# Side-chain substitutions in a minibinder against a Eubacteriales protein

The target was the large polyvalent protein associated domain-containing protein from Eubacteriales.

Target sequence, possibly a single domain: MGFFEKMKKYNYNDVIEIYASCGHMCYTFSYNFDLNKSGDKWLFSCNCSVSDKEERVKFDNREITQEEAENVIKAAKESDLADKIKKHRPRPLSRVVFVCDETMYSSSLKFADGTNLNANCEVSENVKDLFYALAEKYGEEEDS

Starting minibinder: GRRRREMTALLPVPRPGTNSYEFQLVRLIIDEDGDDVVIDIFDYDTDSDVPLASVPAKRLPGDYVEFEYRGARLILRLQ

The predicted pose of the binder on its target:
């Protein structure tokens, strides 16, 4: 680890994927959100709780607008998500044990240059709120 | 004696090619024959008689079971 690694800046214009999840094995509340770039398109996938009910919004690879994707990326940049993930860098363990008594978080950022950051840390409230807004908007089948 | 329980759970599963995971909503059928425990894992949203997996489990004190699913070691409290 060198001095320049501590000063590394991440170029959020090169982000090609943002992923966030949260859950607890003993509850029905959870979210999984994935925003990824496929060619020139931004695709959004989710599987999340809408409220304390067991109802969920679930879909895969729904095309969203460039502006909507850029808003999520901007929120991630404003929260320094890349640096937060790097600070929380998990130890890769083949013996990771998940116990039903704990809320668990996971987040990822991928960049076009091949950089892939992953940690068991929570995204900002703003990023989460934007993801839930997308889930609500695109989860309505009769939205014409 | 032999016992069969059913419960809903959110299981963490690894995302391929990453160190991150997602939560999969499942329905579990737990078949207990003394200390021999087998868990049938079904996708919650699919009405199918074919489980995603059928895994052995180790009974732990306190009505917990320990099992492995898709590379993750899980400890779950039975209901």
């Amino acid at each position: 680890m060198g001095f320049f690694e501590k000063m590394k800046k991440y170029n959020y214009n090169d982000v090609i994927e943002i992923y966030a999840s949260c859950g607890h094995m003993c509850y029905t509340f959870s979210y999984n959100f994935d925003l990824n770039k496929s060619g020139d398109k931004w695709l959004f996938s989710c599987n999340c709780s809408v409220s304390d009910k067991e109802e969920r919004v679930k879909f895969d690879n729904r095309e969203i607008t460039q502006e909507e994707a850029e808003n999520v990326i901007k929120a991630a940049k404003e929260s320094d998500l890349a640096d937060k993930i790097k600070k929380h860098r998990p130890r890769p363990l083949s013996r990771v044990v998940f116990v039903c008594d704990e809320t668990m978080y996971s987040s990822s950022l991928k960049f076009a240059d091949g950089t892939n950051l992953n940690a068991n840390c929570e995204v900002s409230e703003n990023v989460k709120d934007l993801f839930y807004a997308l889930a609500e908007k695109y989860g309505e089948e009769e939205d014409s | 004696g032999r016992r069969r329980r059913e419960m809903t759970a959110l299981l963490p599963v690894p995302r391929p090619g990453t160190n991150s995971y997602e939560f999969q909503l499942v329905r579990l059928i737990i078949d207990e024959d003394g200390d021999d425990v087998v868990i049938d894992i079904f996708d919650y949203d699919t009405d199918s008689d074919v489980p995603l997996a059928s895994v052995p489990a180790k009974r732990l004190p306190g009505d917990y079971v320990e099992f492995e699913y898709r590379g993750a070691r899980l400890i779950l409290r039975l209901q």

All structures and outcomes were computed rather than measured, so every effect on binding is a prediction.

## The first two strands and their connecting loop

The first variant was L10F+Y21V+F23Y+R73F. Binder L10 had rested on target T28 and S30, Y21 on target F98, M104 and S106, F23 on target C22, G23 and M104, and R73 on target V97. Per the model, binding moved downward from the starting design, which remained the running best. The variant could not be placed reliably on the target, leaving the cause unresolved.

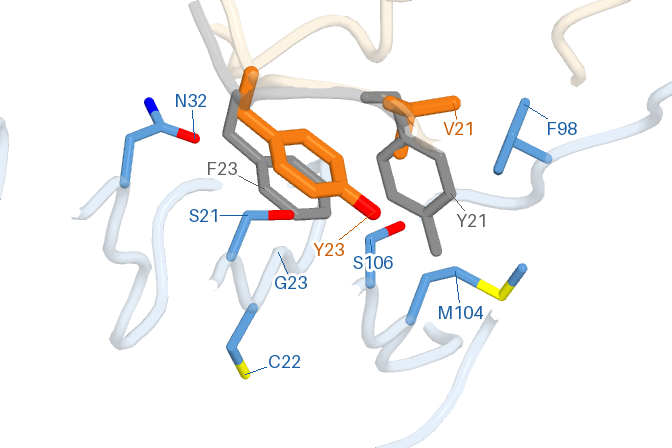
Binder Y21V+F23Y near target S21, G23, N32, F98 and M104, with old side chains gray, new ones orange and target residues blue. Here and below, any dashes link polar atoms that lie close in one sampled model; the text counts only contacts that most of the models share.

A9I enlarged a first-strand alanine that only grazed target M25. Binding was expected to be on par with the running best's, and the substitution was not kept. Isoleucine lay against target M25, but this added nonpolar contact apparently counted for little.

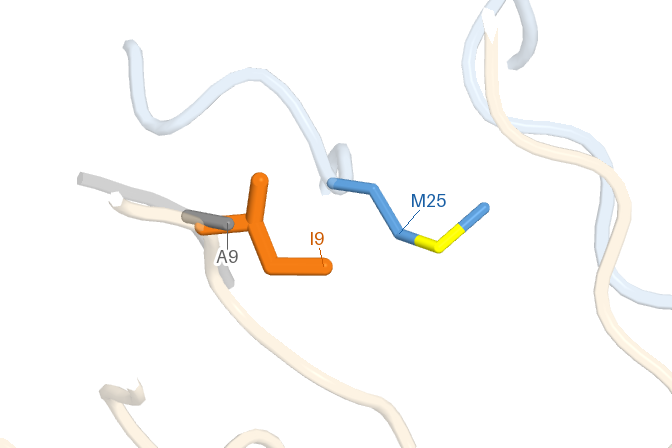
Binder A9I beside target M25.

In L11H+R15I+N19Y+Y21I, binder L11 and N19 had merely brushed target M25 and N118, respectively. Binder R15 had formed a salt bridge with target E17, and Y21 had hydrogen-bonded to the backbone of target Y105. The interface was predicted to bind far worse, and the variant was dropped. No dependable pose emerged; losing the salt bridge was one possible contributor.

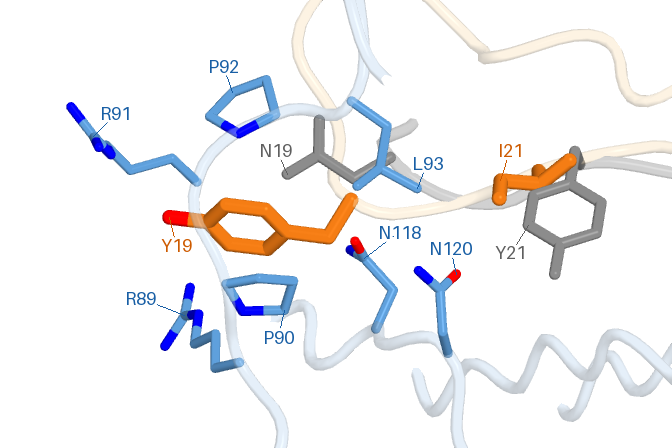
Binder Y21I+N19Y with target R89 through L93, N118 and N120.

E6I+Y21L+F23L+G34D changed two positions without lasting target contact, along with the second-strand rings that lay on target F98 and M104 (Y21) and on target C22, G23 and M104 (F23). Modelled binding moved upward, and this variant became the running best. Binder L21 met target L93 and F98, while L23 met target S21, C22 and M104, and both still made backbone hydrogen bonds. Leucine may have fitted this surface well, although no single substitution could be credited.

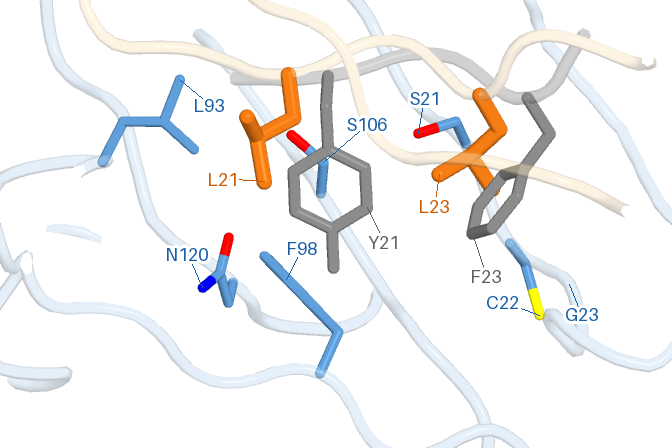
Binder Y21L+F23L among target S21, C22, G23, L93 and F98.

## Around the target's M25 loop

T8F+A9L+L76M+R77I altered the first and seventh strands. Binder T8 had leaned on target Y27 and L76 on target M25; A9 had skimmed both, and R77 had skimmed target C26, C100 and D101. Binding was expected to be much weaker than the running best's, and the set was discarded. Without a trustworthy pose, contacts could not explain the loss.

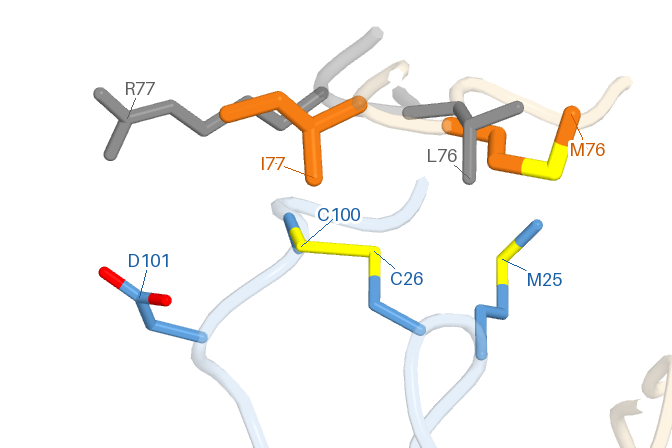
Binder L76M+R77I near target M25, C26, C100 and D101.

L10N put an amide in place of a leucine that had lain against target G23, H24, M25 and S30. The interface was predicted to bind better, and N10 was carried forward. Asparagine preserved the backbone pairing with target M25 and added hydrogen bonds to target S30 and the backbone of H24, Y27 and F29. Its short polar side chain probably satisfied groups in this loop that leucine could only cover.

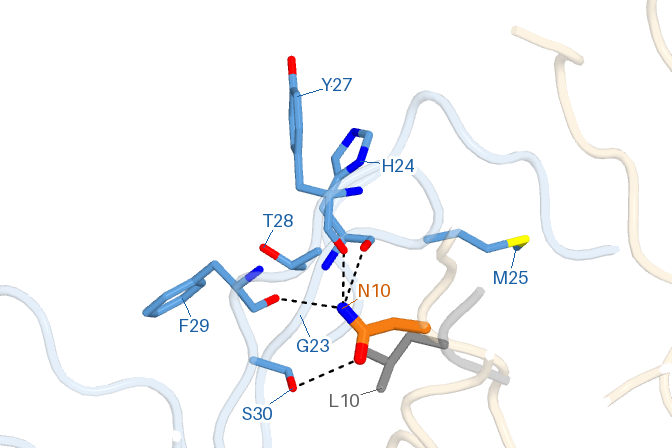
Binder L10N beside target H24, M25, Y27, F29 and S30.

## The flanks of the interface

L21M+Y64N replaced binder L21, which touched target F98 and S106 and hydrogen-bonded through its backbone to target Y19, S21 and S106, and Y64, which scarcely reached target C100 and D101. Computed binding moved downward, and neither substitution was retained. Binder M21 touched target L93 but kept only the bond to S106, and N64 made no lasting contact. Poorer backbone alignment at position 21 may have contributed.

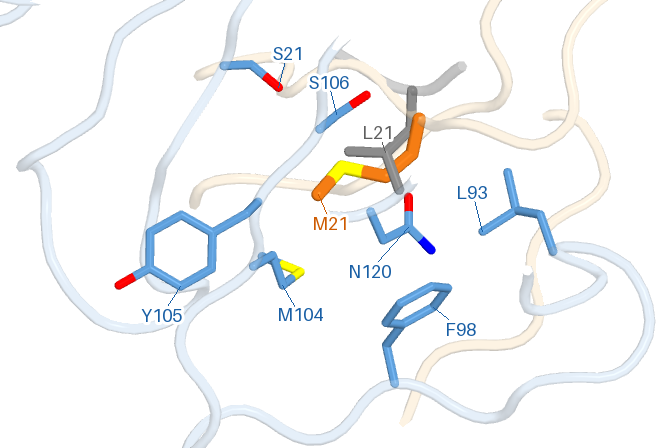
Binder L21M among target S21, L93, F98, M104 and S106.

A9E placed a carboxylate where alanine had lightly touched target M25. Binding was expected to be weaker than the running best's, so alanine stayed. Glutamate hardly engaged target M25 and C26, while binder N10 lost its backbone pairing with M25 and binder L11 lost its contact there. A charge without a partner probably unsettled the neighbouring stretch of strand.

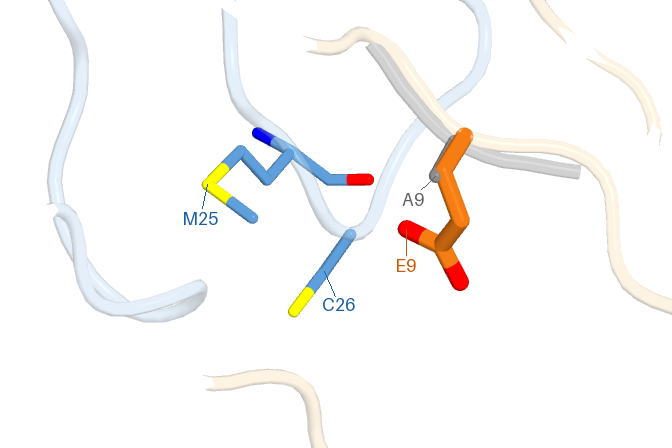
Binder A9E beside target M25 and C26.

A9Y+R15W changed that same alanine and the loop arginine, which now formed salt bridges with target E17 and D34 and lay on target Y19. The interface was predicted to bind far worse, and the pair was rejected. Binder Y9 rested on target M25 and W15 on target Y19 and D34, but the salt bridges were gone. Aromatic contact seemingly could not replace charge pairing, though tyrosine may have shared the blame.

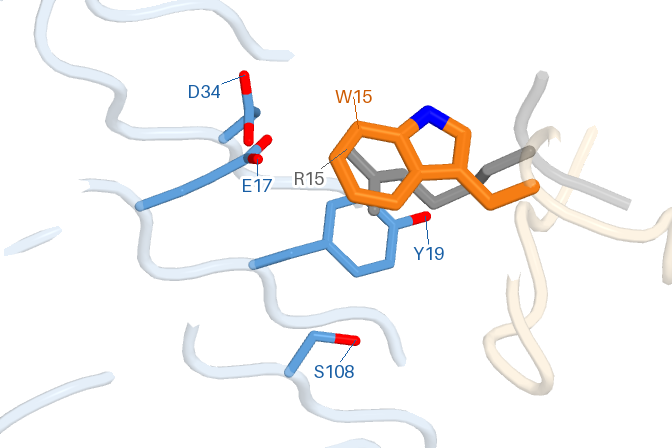
Binder R15W near target E17, Y19, D34 and S108.

## The seventh strand

L76Y exchanged a leucine lying against target M25 for an aromatic residue. Per the model, binding moved neither up nor down, and leucine was retained. Tyrosine reached target C26 as well as M25, suggesting room for a ring but little reward for it.

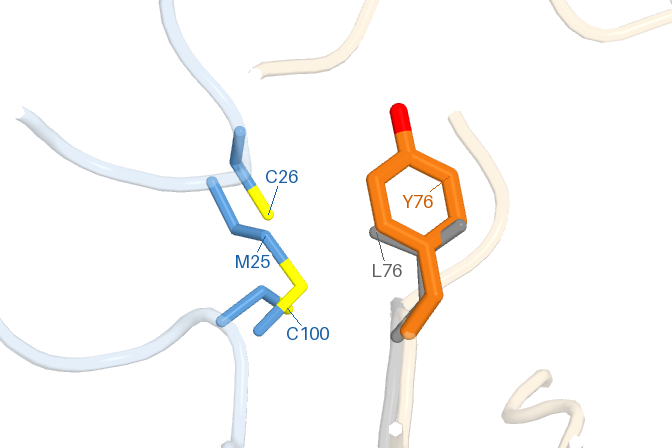
Binder L76Y beside target M25, C26 and C100.

A72N introduced a polar side chain where alanine had touched target L93 and F98. Binding was expected to be stronger than the running best's, and the substitution was adopted. Asparagine still touched target F98 but showed no new hydrogen bond to the target, so the contacts did not explain the gain.

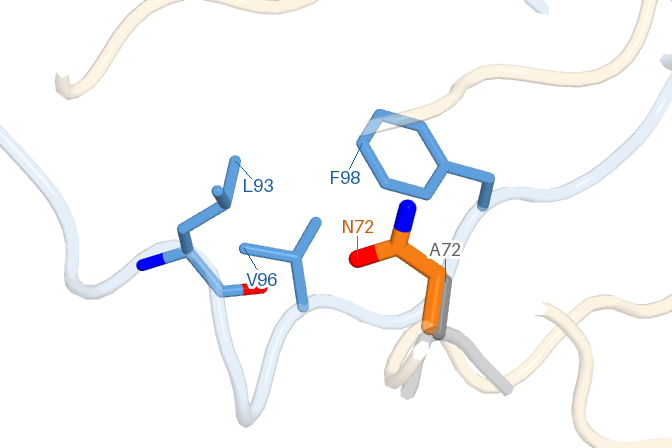
Binder A72N near target L93, V96 and F98.

## Across the target's sheet and adjoining loop

L11H+S20Y+L23T+L25W changed binder L11, which touched target M25; S20, which hydrogen-bonded to target S108; L23, which covered target C22, G23, S30 and M104; and L25, which met target T28 and R56. The interface was predicted to bind far worse, and the running best stood. No reliable pose was obtained, so crowding by the larger rings remained a conjecture.

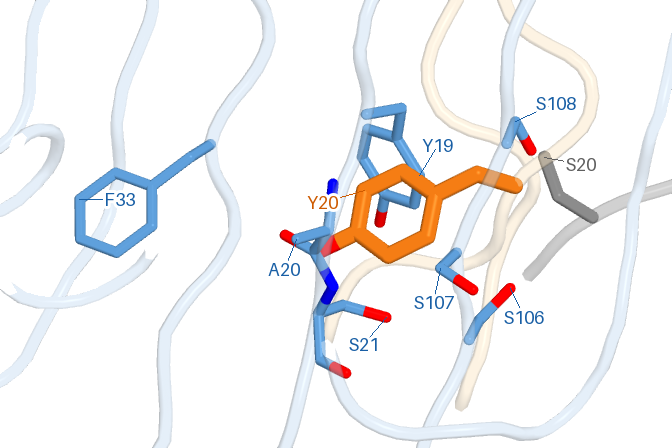
Binder S20Y, overlaid on the earlier design's pose, near target Y19, F33, S106 and S108.

S20R+L25K brought positive charges to the serine beside target Y19 and S108 and the leucine against target T28 and R56. Modelled binding moved sharply downward, and the pair was set aside. Binder R20 kept the serine's contacts and gained a salt bridge with target E17, but K25 sat close to target R56, and binder R73 approached target R95. Repulsion between like charges plausibly outweighed the new bridge.

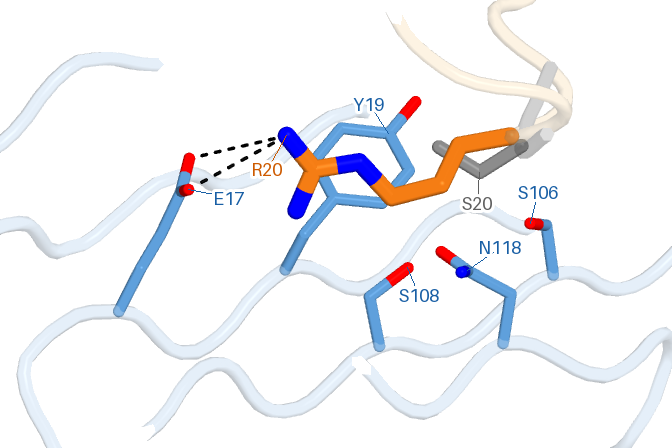
Binder S20R near target E17, Y19, S106 and S108.

P12L+L25S replaced a first-strand proline nestled among target M25, F98 and M104, together with the leucine on target T28 and R56. Binding was expected to be far weaker than the running best's, and neither change was kept. The variant's placement was uncertain; losing proline's backbone constraint or leucine's nonpolar surface could each have mattered.

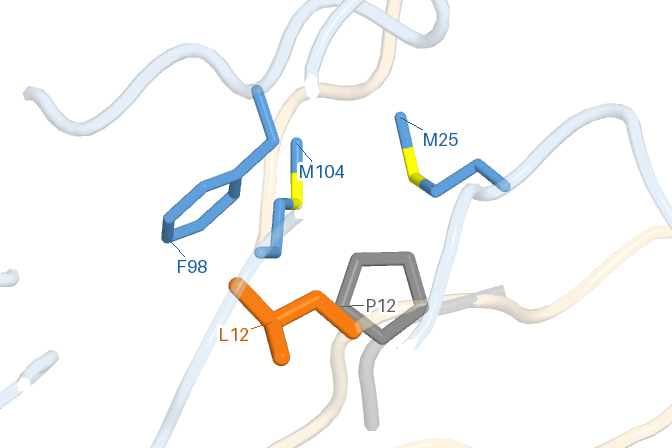
Binder P12L among target M25, F98 and M104.

N10Q+R15F lengthened the amide bonded to the target's M25 loop and removed the arginine paired with target E17 and D34. The interface was predicted to bind far worse, and the variant was dropped. No credible pose resulted. Glutamine may have been too long for the loop, and phenylalanine could form no salt bridge, but these effects were not separated.

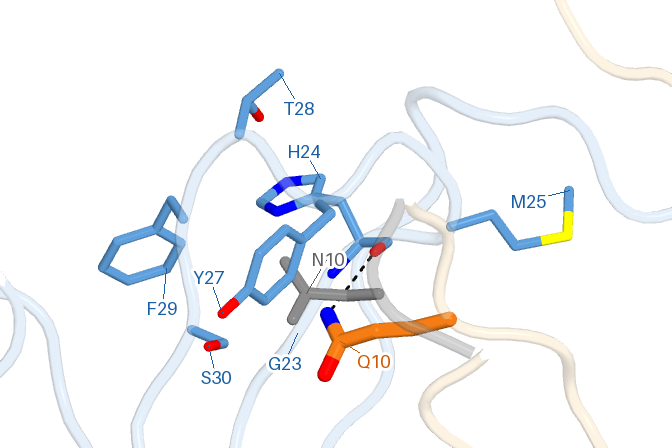
Binder N10Q beside target H24, M25, Y27, F29 and S30.

L23N put a polar residue of similar size where leucine had covered target C22, G23, S30 and M104. Computed binding stayed about level, and L23 remained. Asparagine kept the backbone bond to target N32 and added hydrogen bonds to target N32 and the backbone of C22. These probably offset the nonpolar contact it gave up.

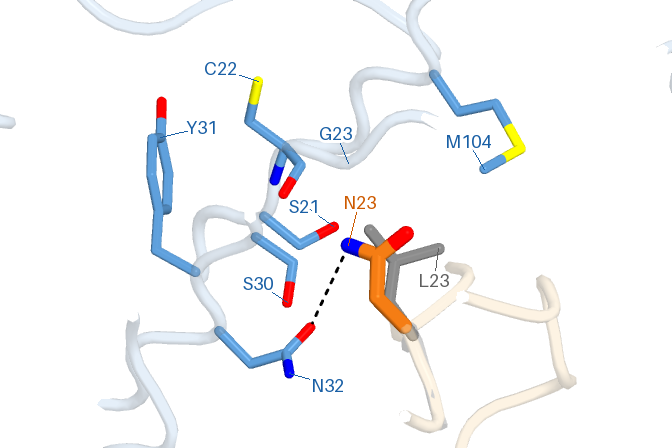
Binder L23N among target C22, G23, S30, N32 and M104.

L11S+R15P+N19D+L74V replaced the binder arginine bridging target E17 and D34, along with L11, N19 and L74, which touched target M25, N118 and F98, respectively. Binding was expected to be much weaker than the running best's, and the set was discarded. The model settled on no clear pose. Removing a positive charge and adding a negative one may have suited the target's acidic patch poorly.

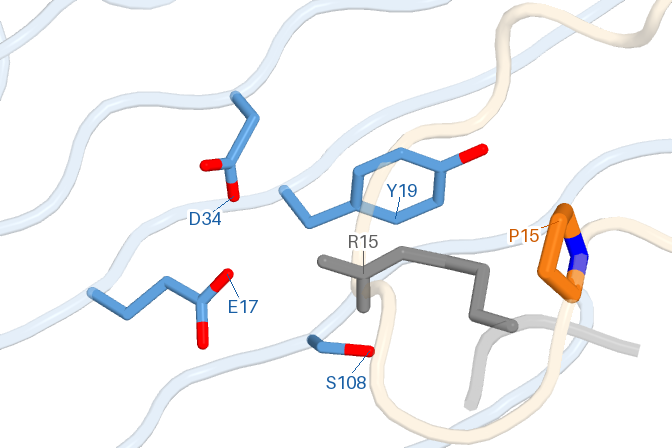
Binder R15P, overlaid on the earlier design's pose, near target E17, Y19, D34 and S108.

S20A+L23F removed the hydroxyl bonded to target S108 and restored phenylalanine where leucine had covered target C22, G23, S30 and M104. The interface was predicted to bind better, making this the running best. Binder A20 still touched target Y19, and F23 lay across target S21, C22, G23 and M104. Binder N10 also traded its bond to the backbone of target H24 for one to T28. The flat ring may have suited the shallow surface over glycine, although neither substitution was tested alone.

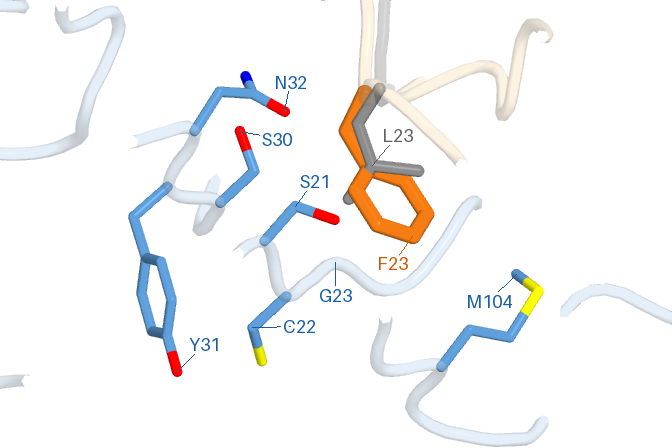
Binder L23F among target S21, C22, G23, N32 and M104.

E22N+F23E replaced that ring and the adjacent binder glutamate, which made only glancing contact with target Y19 and N32. Per the model, binding fell steeply, and the pair was rejected. Binder N22 hydrogen-bonded to target Y19 and N32, while E23 lay on target C22, G23 and S30 without reaching M104. Since neutral asparagine had been tolerated at position 23, burying a charge was a likelier cause than polarity itself.

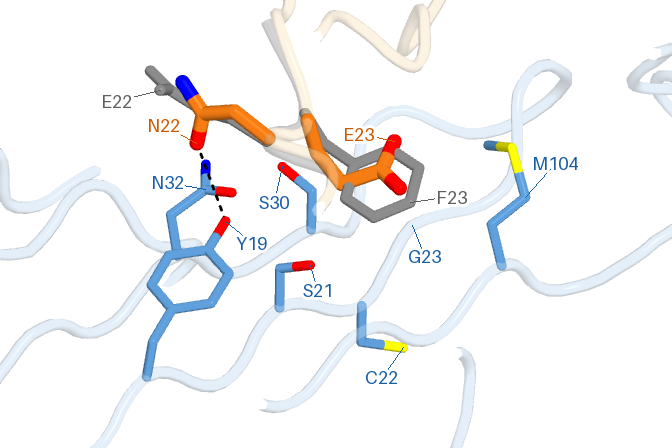
Binder F23E+E22N near target Y19, C22, G23, N32 and M104.

## The interface as a whole

The best design overall came from the S20A+L23F variant and was predicted to bind far better than the start, in a confidently modelled pose. It carried E6I+L10N+S20A+Y21L+G34D+A72N, with position 23 returned to phenylalanine.

Final sequence: GRRRRIMTANLPVPRPGTNALEFQLVRLIIDEDDDDVVIDIFDYDTDSDVPLASVPAKRLPGDYVEFEYRGNRLILRLQ

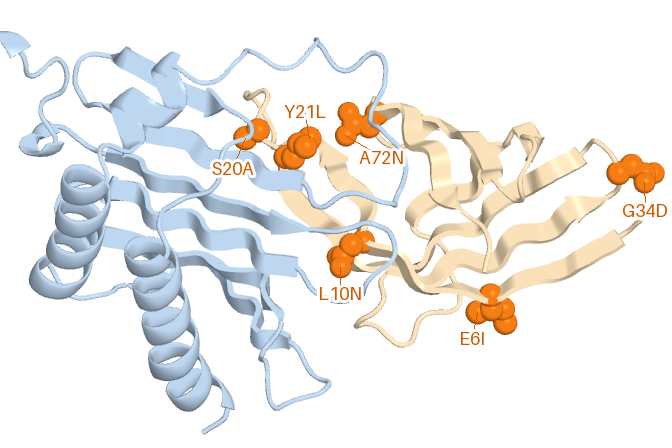
The whole final complex, with the target pale blue, the binder pale orange and side chains that differ from the start as orange spheres.

The predictions favored a binder held by backbone hydrogen bonds from position 10 to target M25, from 21 to target Y19, S21 and S106, from 23 to target N32, and from 75 to target C100. The clearest side-chain preference was asparagine at binder position 10, bonding to the backbone of the target's M25 loop. Asparagine at 72 also helped on its own, for no evident structural reason. Arginine at 15 complemented target E17 and D34, and every variant lacking it fared far worse, though all carried other changes.

Elsewhere, the favored design used nonpolar side chains, on evidence from combined substitutions: proline at 12 against target M25 and M104, alanine at 20 on target Y19, leucine at 21, phenylalanine at 23 over target G23, and leucine at 25 against target T28 and R56. Extra bulk alone at binder positions 9 or 76 brought no predicted benefit. The predictions argued against negative charge at binder position 9 and, less directly, against negative charge at 23, positive charge at 25 beside target R56, and the loss of R15.